Engineer: The target is a transglutaminase from Thalassospira, possibly a single domain of it: MPLELTRPLWGIIKDIHWQARTGFDYRADIDKYHKQEYWSIPTDKRPEGDCEDFALWCSQNLIKQGIAWQHQAVAYCQTETGGAHLVLMINTDRGVYVLDNRQDSVVGYADLASTYHFIAQSQWGKPMDQAWVRIEDKITPV

The starting design is a minibinder of 64 residues: MIRRRTFYRGDVRVDIETDGKNVRVRLTQGRKVATITFTVRNQREYNDMTRHAIAVGLFTLELQ

Structure prediction before any mutation:
């Protein structure tokens, strides 16, 4: 069942993507020294090839904010340059949105699928550690 | 022709079975189990998807 996407929930999705992109765990710093070292998530844990960590961190934090795992899926894709990649997707009543460590913002699946080749995903409404399904190959009409 | 691999990531046992198309990745940590299955069309997809599946499985084991 798609998430009913409200303005507050959209703001949460955007904020979590931004936090993951900057390597900044803003909500973890509640001590007197708000700019301490675990604000600077080690950048060596966020190279371009650590897409799994990015997606899963986003997923965990979305769950903490009330966006349940039932609305989420991970997707295996190949980027425009052919590199293997994993992204997080959110199924909403306004469309599927993608949290991707290669994008400056949260983007629509339909837009991203014009440049990425999506191959497989975890099932909507099921935990990510169950059977993954192939995303139908696009057949180009002649 | 079923192929099987077993290895460890810390105290997590990883078992991968495949017939060349169907793949099962099972992670076991004590009594906790995570199992991810998928299909692949070539060696590249096998390599990529098993890597992703292990990462996702480790994450889900921690949440159990």

Where do they meet?

Analyst: The binder's fourth strand runs along a target loop containing D129, W132 and R134. Its helix lies across target residues Y76 and L86, on strands, and E52, L56 and Q60, in a helical stretch. All structures and binding effects here are predictions, and none of these binders has been made or tested.

Engineer: What does F59Y, in the binder's helix, do?

Analyst: It outperforms the starting design in silico. Phenylalanine rests against target L56 and Q60. Tyrosine keeps those contacts, reaches target Y33, S59 and M128, and hydrogen-bonds to S59 and the Q60 backbone. Its hydroxyl probably anchors the ring, outweighing the loss of binder M49's contact with target A120 and binder T60's hydrogen bond to target D129. This design becomes the parent, the best so far, on which further mutations are made and judged.

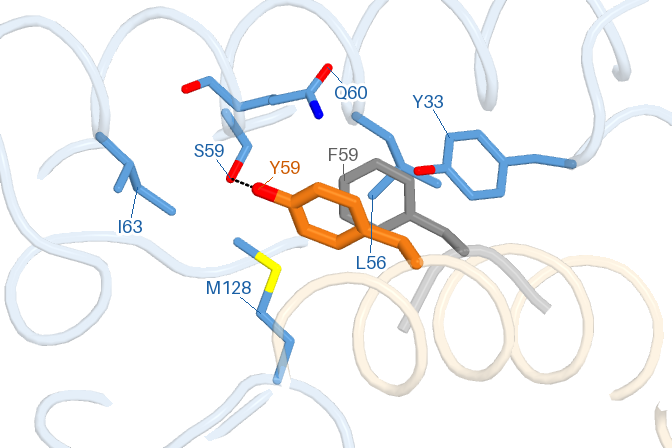
F59Y, with the old side chain gray, the new one orange, and target Y33, L56, S59, Q60, I63 and M128 blue. These views use one predicted model apiece and draw its polar contacts as dashes; the text goes by what most predictions agree on, which may be fewer bonds.

Engineer: And T60A, next door?

Analyst: The predicted effect is neutral. Alanine touches target D129 as threonine does, so the hydroxyl seems dispensable in this parent. T60 stays.

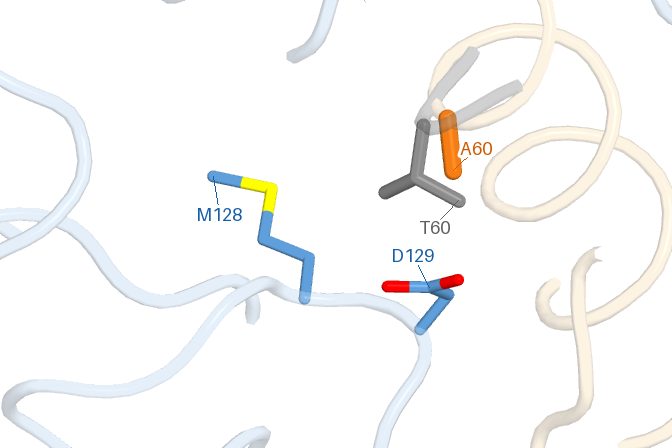
T60A beside target M128 and D129.

Engineer: How does T39I, on the fourth strand, fare?

Analyst: It is expected to bind about as well as the parent. The hydrogen bond to target R134 uses the binder's backbone and survives the swap. Isoleucine adds packing against R134 without evident benefit and is not kept.

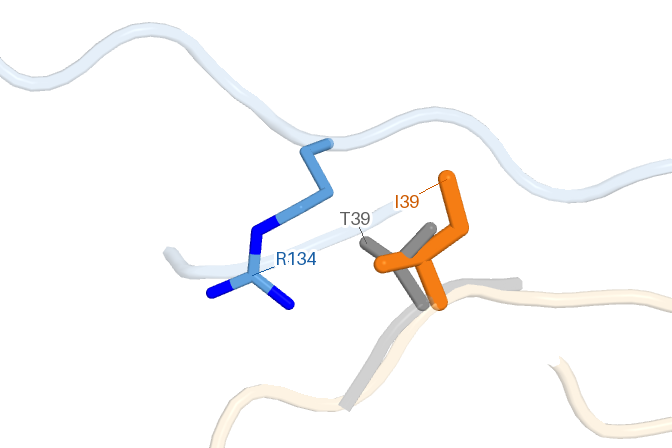
T39I with target R134.

Engineer: What about L58E in the helix?

Analyst: It matches the parent in silico. Leucine leans on target Y33, whereas glutamate finds no lasting partner, and binder V56 picks up target V74. The leucine contact may matter little, but L58 remains.

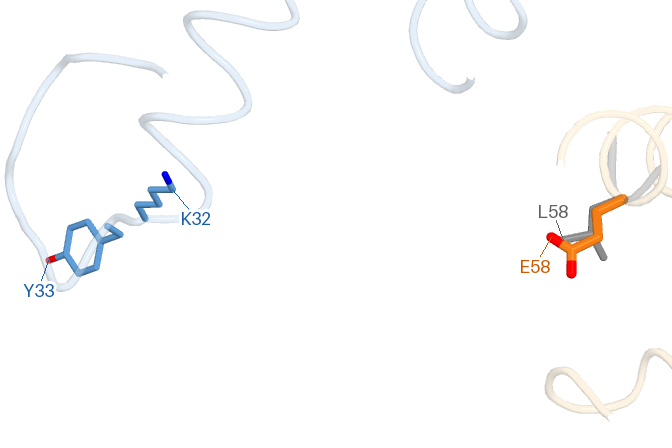
L58E near target K32 and Y33.

Engineer: Back on the strand, what happens with I36E?

Analyst: The predicted effect is strongly negative. Isoleucine sits against target D129 and W132, and glutamate retains only D129. Binder H52 and A53 also lose W132, and binder Y59 loses target M128. A carboxylate probably suits neither the tryptophan's nonpolar surface nor the acidic aspartate. The parent keeps I36.

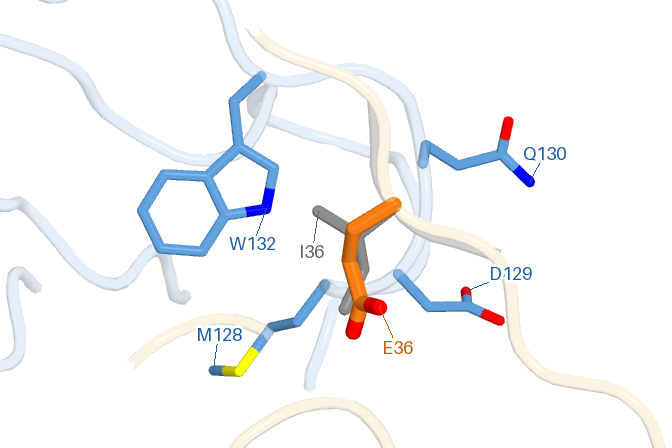
I36E with target M128, D129, Q130 and W132.

Engineer: And E45K in the helix?

Analyst: That design is expected to be a much weaker binder and is dropped. Glutamate forms a salt bridge with target R134, while lysine lies against target Y76 and I119. Binder T39 loses its backbone hydrogen bond to R134, and new contacts from binder T35 to target D129 and binder M49 to target W132 do not compensate. Repulsion between lysine and arginine is a plausible cause.

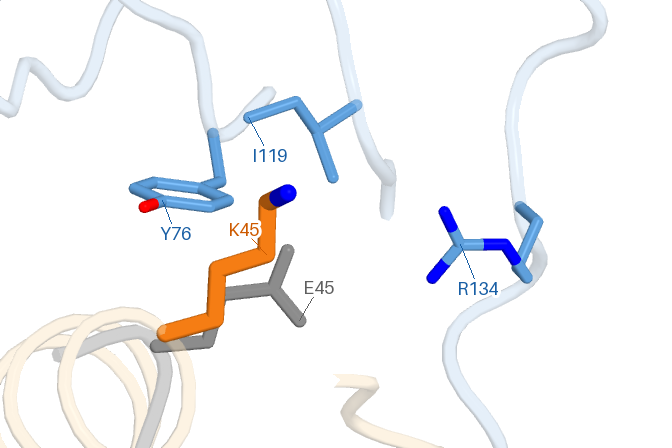
E45K among target Y76, I119 and R134.

Engineer: What does I36L do on the strand?

Analyst: It underperforms the parent by a wide margin in silico. Leucine touches target D129 and W132 just as isoleucine does, so the contacts do not explain this. Isoleucine branches nearer the backbone, which generally favors strands and may fit this spot better. I36 stays.

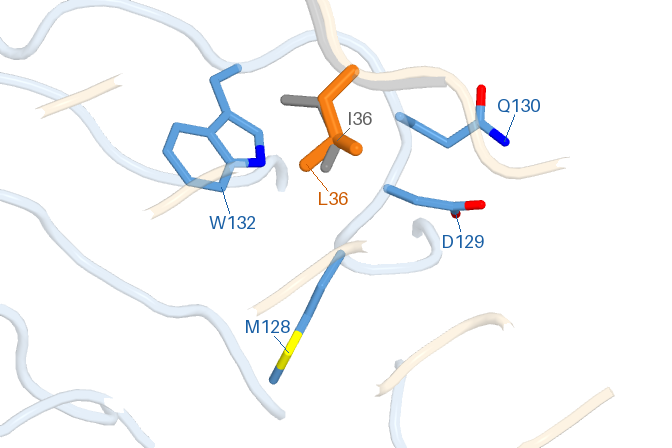
I36L beside target M128, D129, Q130 and W132.

Engineer: And I36S?

Analyst: Much weaker binding is expected, so the parent stands. Serine trades isoleucine's packing against target D129 and W132 for hydrogen bonds to the D129 backbone. Binder T35 and V56 also gain contact with D129, but binder F38, H52 and A53 all lose W132. Added polar contacts apparently cannot replace a well-fitted hydrophobic side chain here.

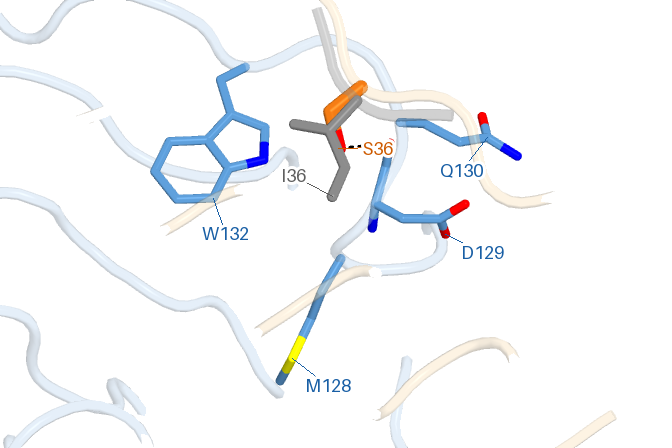
I36S alongside target M128, D129, Q130 and W132.

Engineer: How about A53H in the helix?

Analyst: Its predicted effect is large and negative. Histidine still touches target W132, as alanine does, but binder F38 and H52 no longer do. The bulkier side chain probably crowds its neighbors off the tryptophan. A53 is retained.

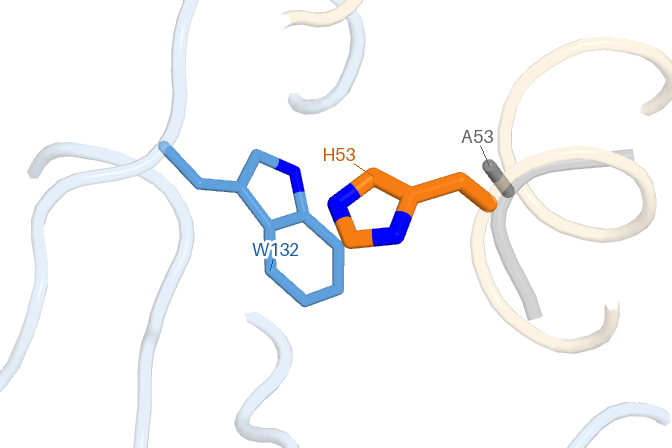
A53H with target W132.

Engineer: What comes of D48W, also in the helix?

Analyst: Predicted binding is essentially unchanged. Tryptophan gives up aspartate's hydrogen bond to target Y76, preserves packing with Y76 and A84, and reaches target P47. Binder L63 also meets target I63. The gains and loss may cancel, and the mutation is not carried forward.

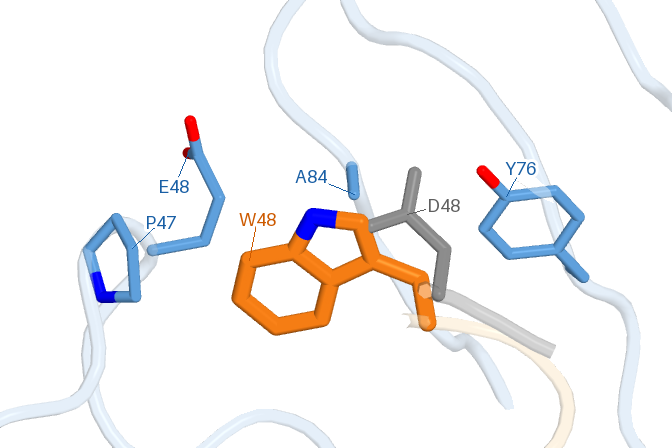
D48W with target P47, E48, Y76 and A84.

Engineer: And E62K, near the helix's end?

Analyst: It underperforms in silico. Glutamate makes a salt bridge with target K32 and a hydrogen bond to target Y33, while lysine holds no stable contact. Losing those interactions and placing like charges together probably accounts for the decline. E62 stays.

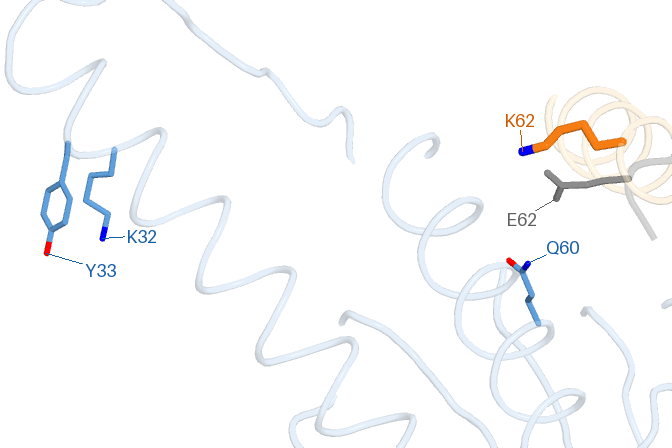
E62K near target K32, Y33 and Q60.

Engineer: What does Y59L do in the helix?

Analyst: The design is expected to be a far weaker binder. Leucine keeps target L56 and Q60, but loses tyrosine's contacts with target Y33, S59 and M128, along with its hydrogen bonds. This suggests the site rewards the reach and polar tip of tyrosine, which the parent retains.

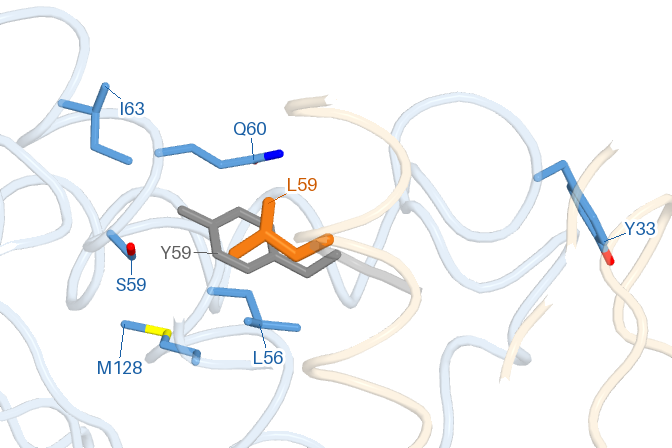
Y59L among target Y33, L56, S59, Q60, I63 and M128.

Engineer: How does R44H, early in the helix, compare?

Analyst: It comes out level with the parent in silico. Arginine hydrogen-bonds to the backbone of target G82, whereas histidine only grazes target Y76. That bond seems to contribute little. The parent is unchanged.

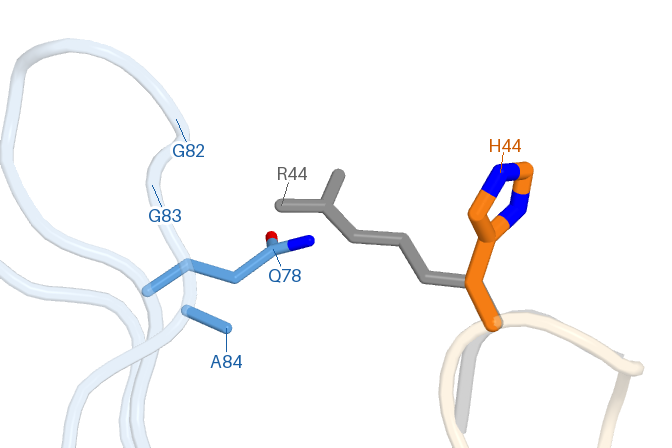
R44H with target Q78, G82, G83 and A84.

Engineer: And H52Y, in the middle of the helix?

Analyst: The predicted effect is positive. Histidine hydrogen-bonds to target E52 and nestles against E52, Y76, L86 and W132. Tyrosine gives up that bond and the W132 contact, but adds target C51 and H85 and hydrogen-bonds to the H85 backbone. The longer side chain probably fills this pocket better while delivering its hydroxyl to a backbone partner. This becomes the parent.

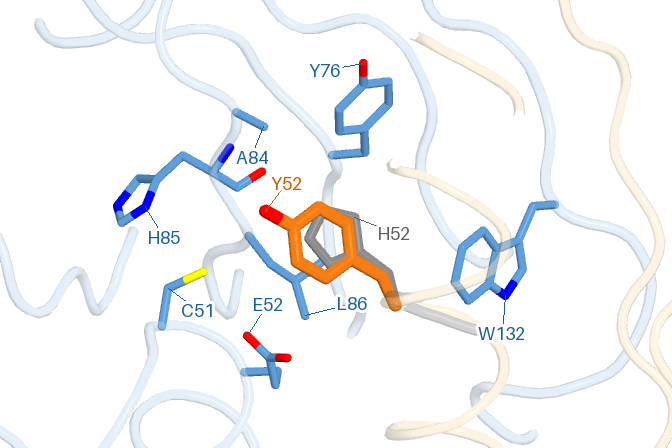
H52Y among target C51, E52, Y76, H85, L86 and W132.

Engineer: What about V33Y on the binder's fourth strand?

Analyst: No real change in binding is expected. Neither side chain engages the target consistently, so the ring likely has little to offer there. Binder T60 loses a contact with target M128 at no apparent cost. V33 stays.

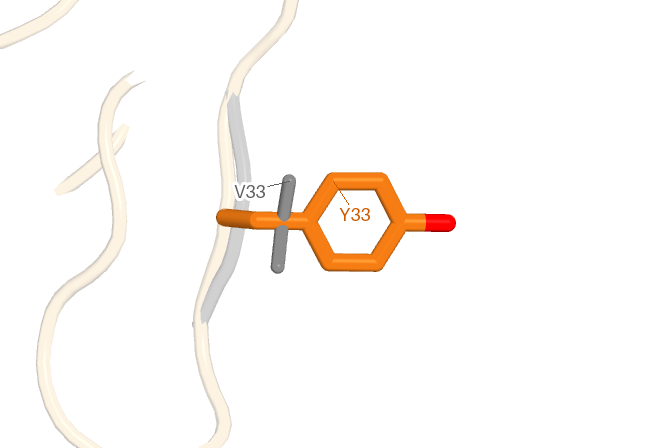
V33Y, with the old binder laid onto the new pose and no target residue close enough to draw.

Engineer: And E45M in the helix?

Analyst: The predicted effect is neutral. Glutamate's salt bridge with target R134 and contact with target Y76 give way to methionine packing against target I119 and R134. Binder T39 gains a hydrogen bond to R134, and binder Y52 reaches target W132. The salt bridge thus looks replaceable, which points to positive charge as the likelier problem with lysine. The parent keeps E45.

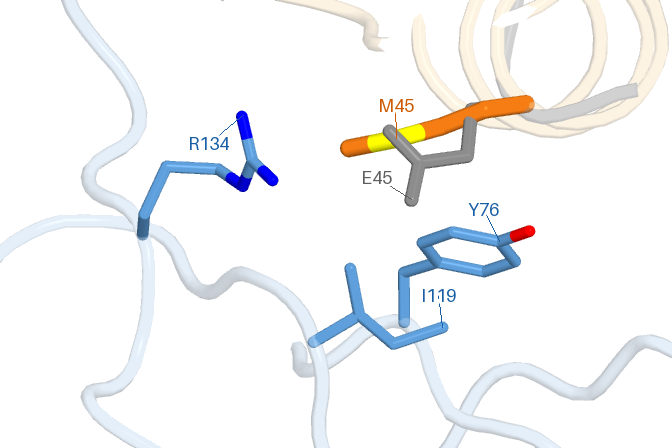
E45M beside target Y76, I119 and R134.

Engineer: Which design is best overall?

Analyst: The one carrying F59Y and H52Y, which far outperforms the start in silico and has a confidently predicted interface: MIRRRTFYRGDVRVDIETDGKNVRVRLTQGRKVATITFTVRNQREYNDMTRYAIAVGLYTLELQ

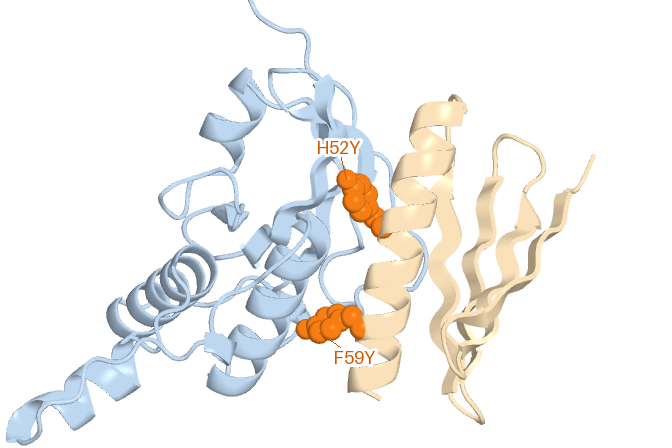
The whole final complex, target pale blue and binder pale orange, with the side chains changed by F59Y and H52Y as orange spheres.

Engineer: So what does this target want from a binder?

Analyst: The predictions favor tyrosines at binder positions 52 and 59, each combining ring packing with a hydrogen bond to the target's backbone, at H85 and Q60 respectively. They also favor a strand paired with the backbone of target Q130 and W132, and a close hydrophobic fit around that tryptophan from binder I36, F38, A53 and V56. Position 36 prefers isoleucine to glutamate, serine and even leucine, while position 53 prefers small alanine to histidine.

Binder position 45, facing target R134, accepts glutamate or methionine, and position 62, near target K32, favors glutamate. The mutations tried at binder positions 33, 39, 44, 48, 58 and 60 make little predicted difference. The changes to avoid, by these predictions, are lysine at 45 or 62, leucine at 59, and side chains that disturb the fit at 36 and 53 around target W132.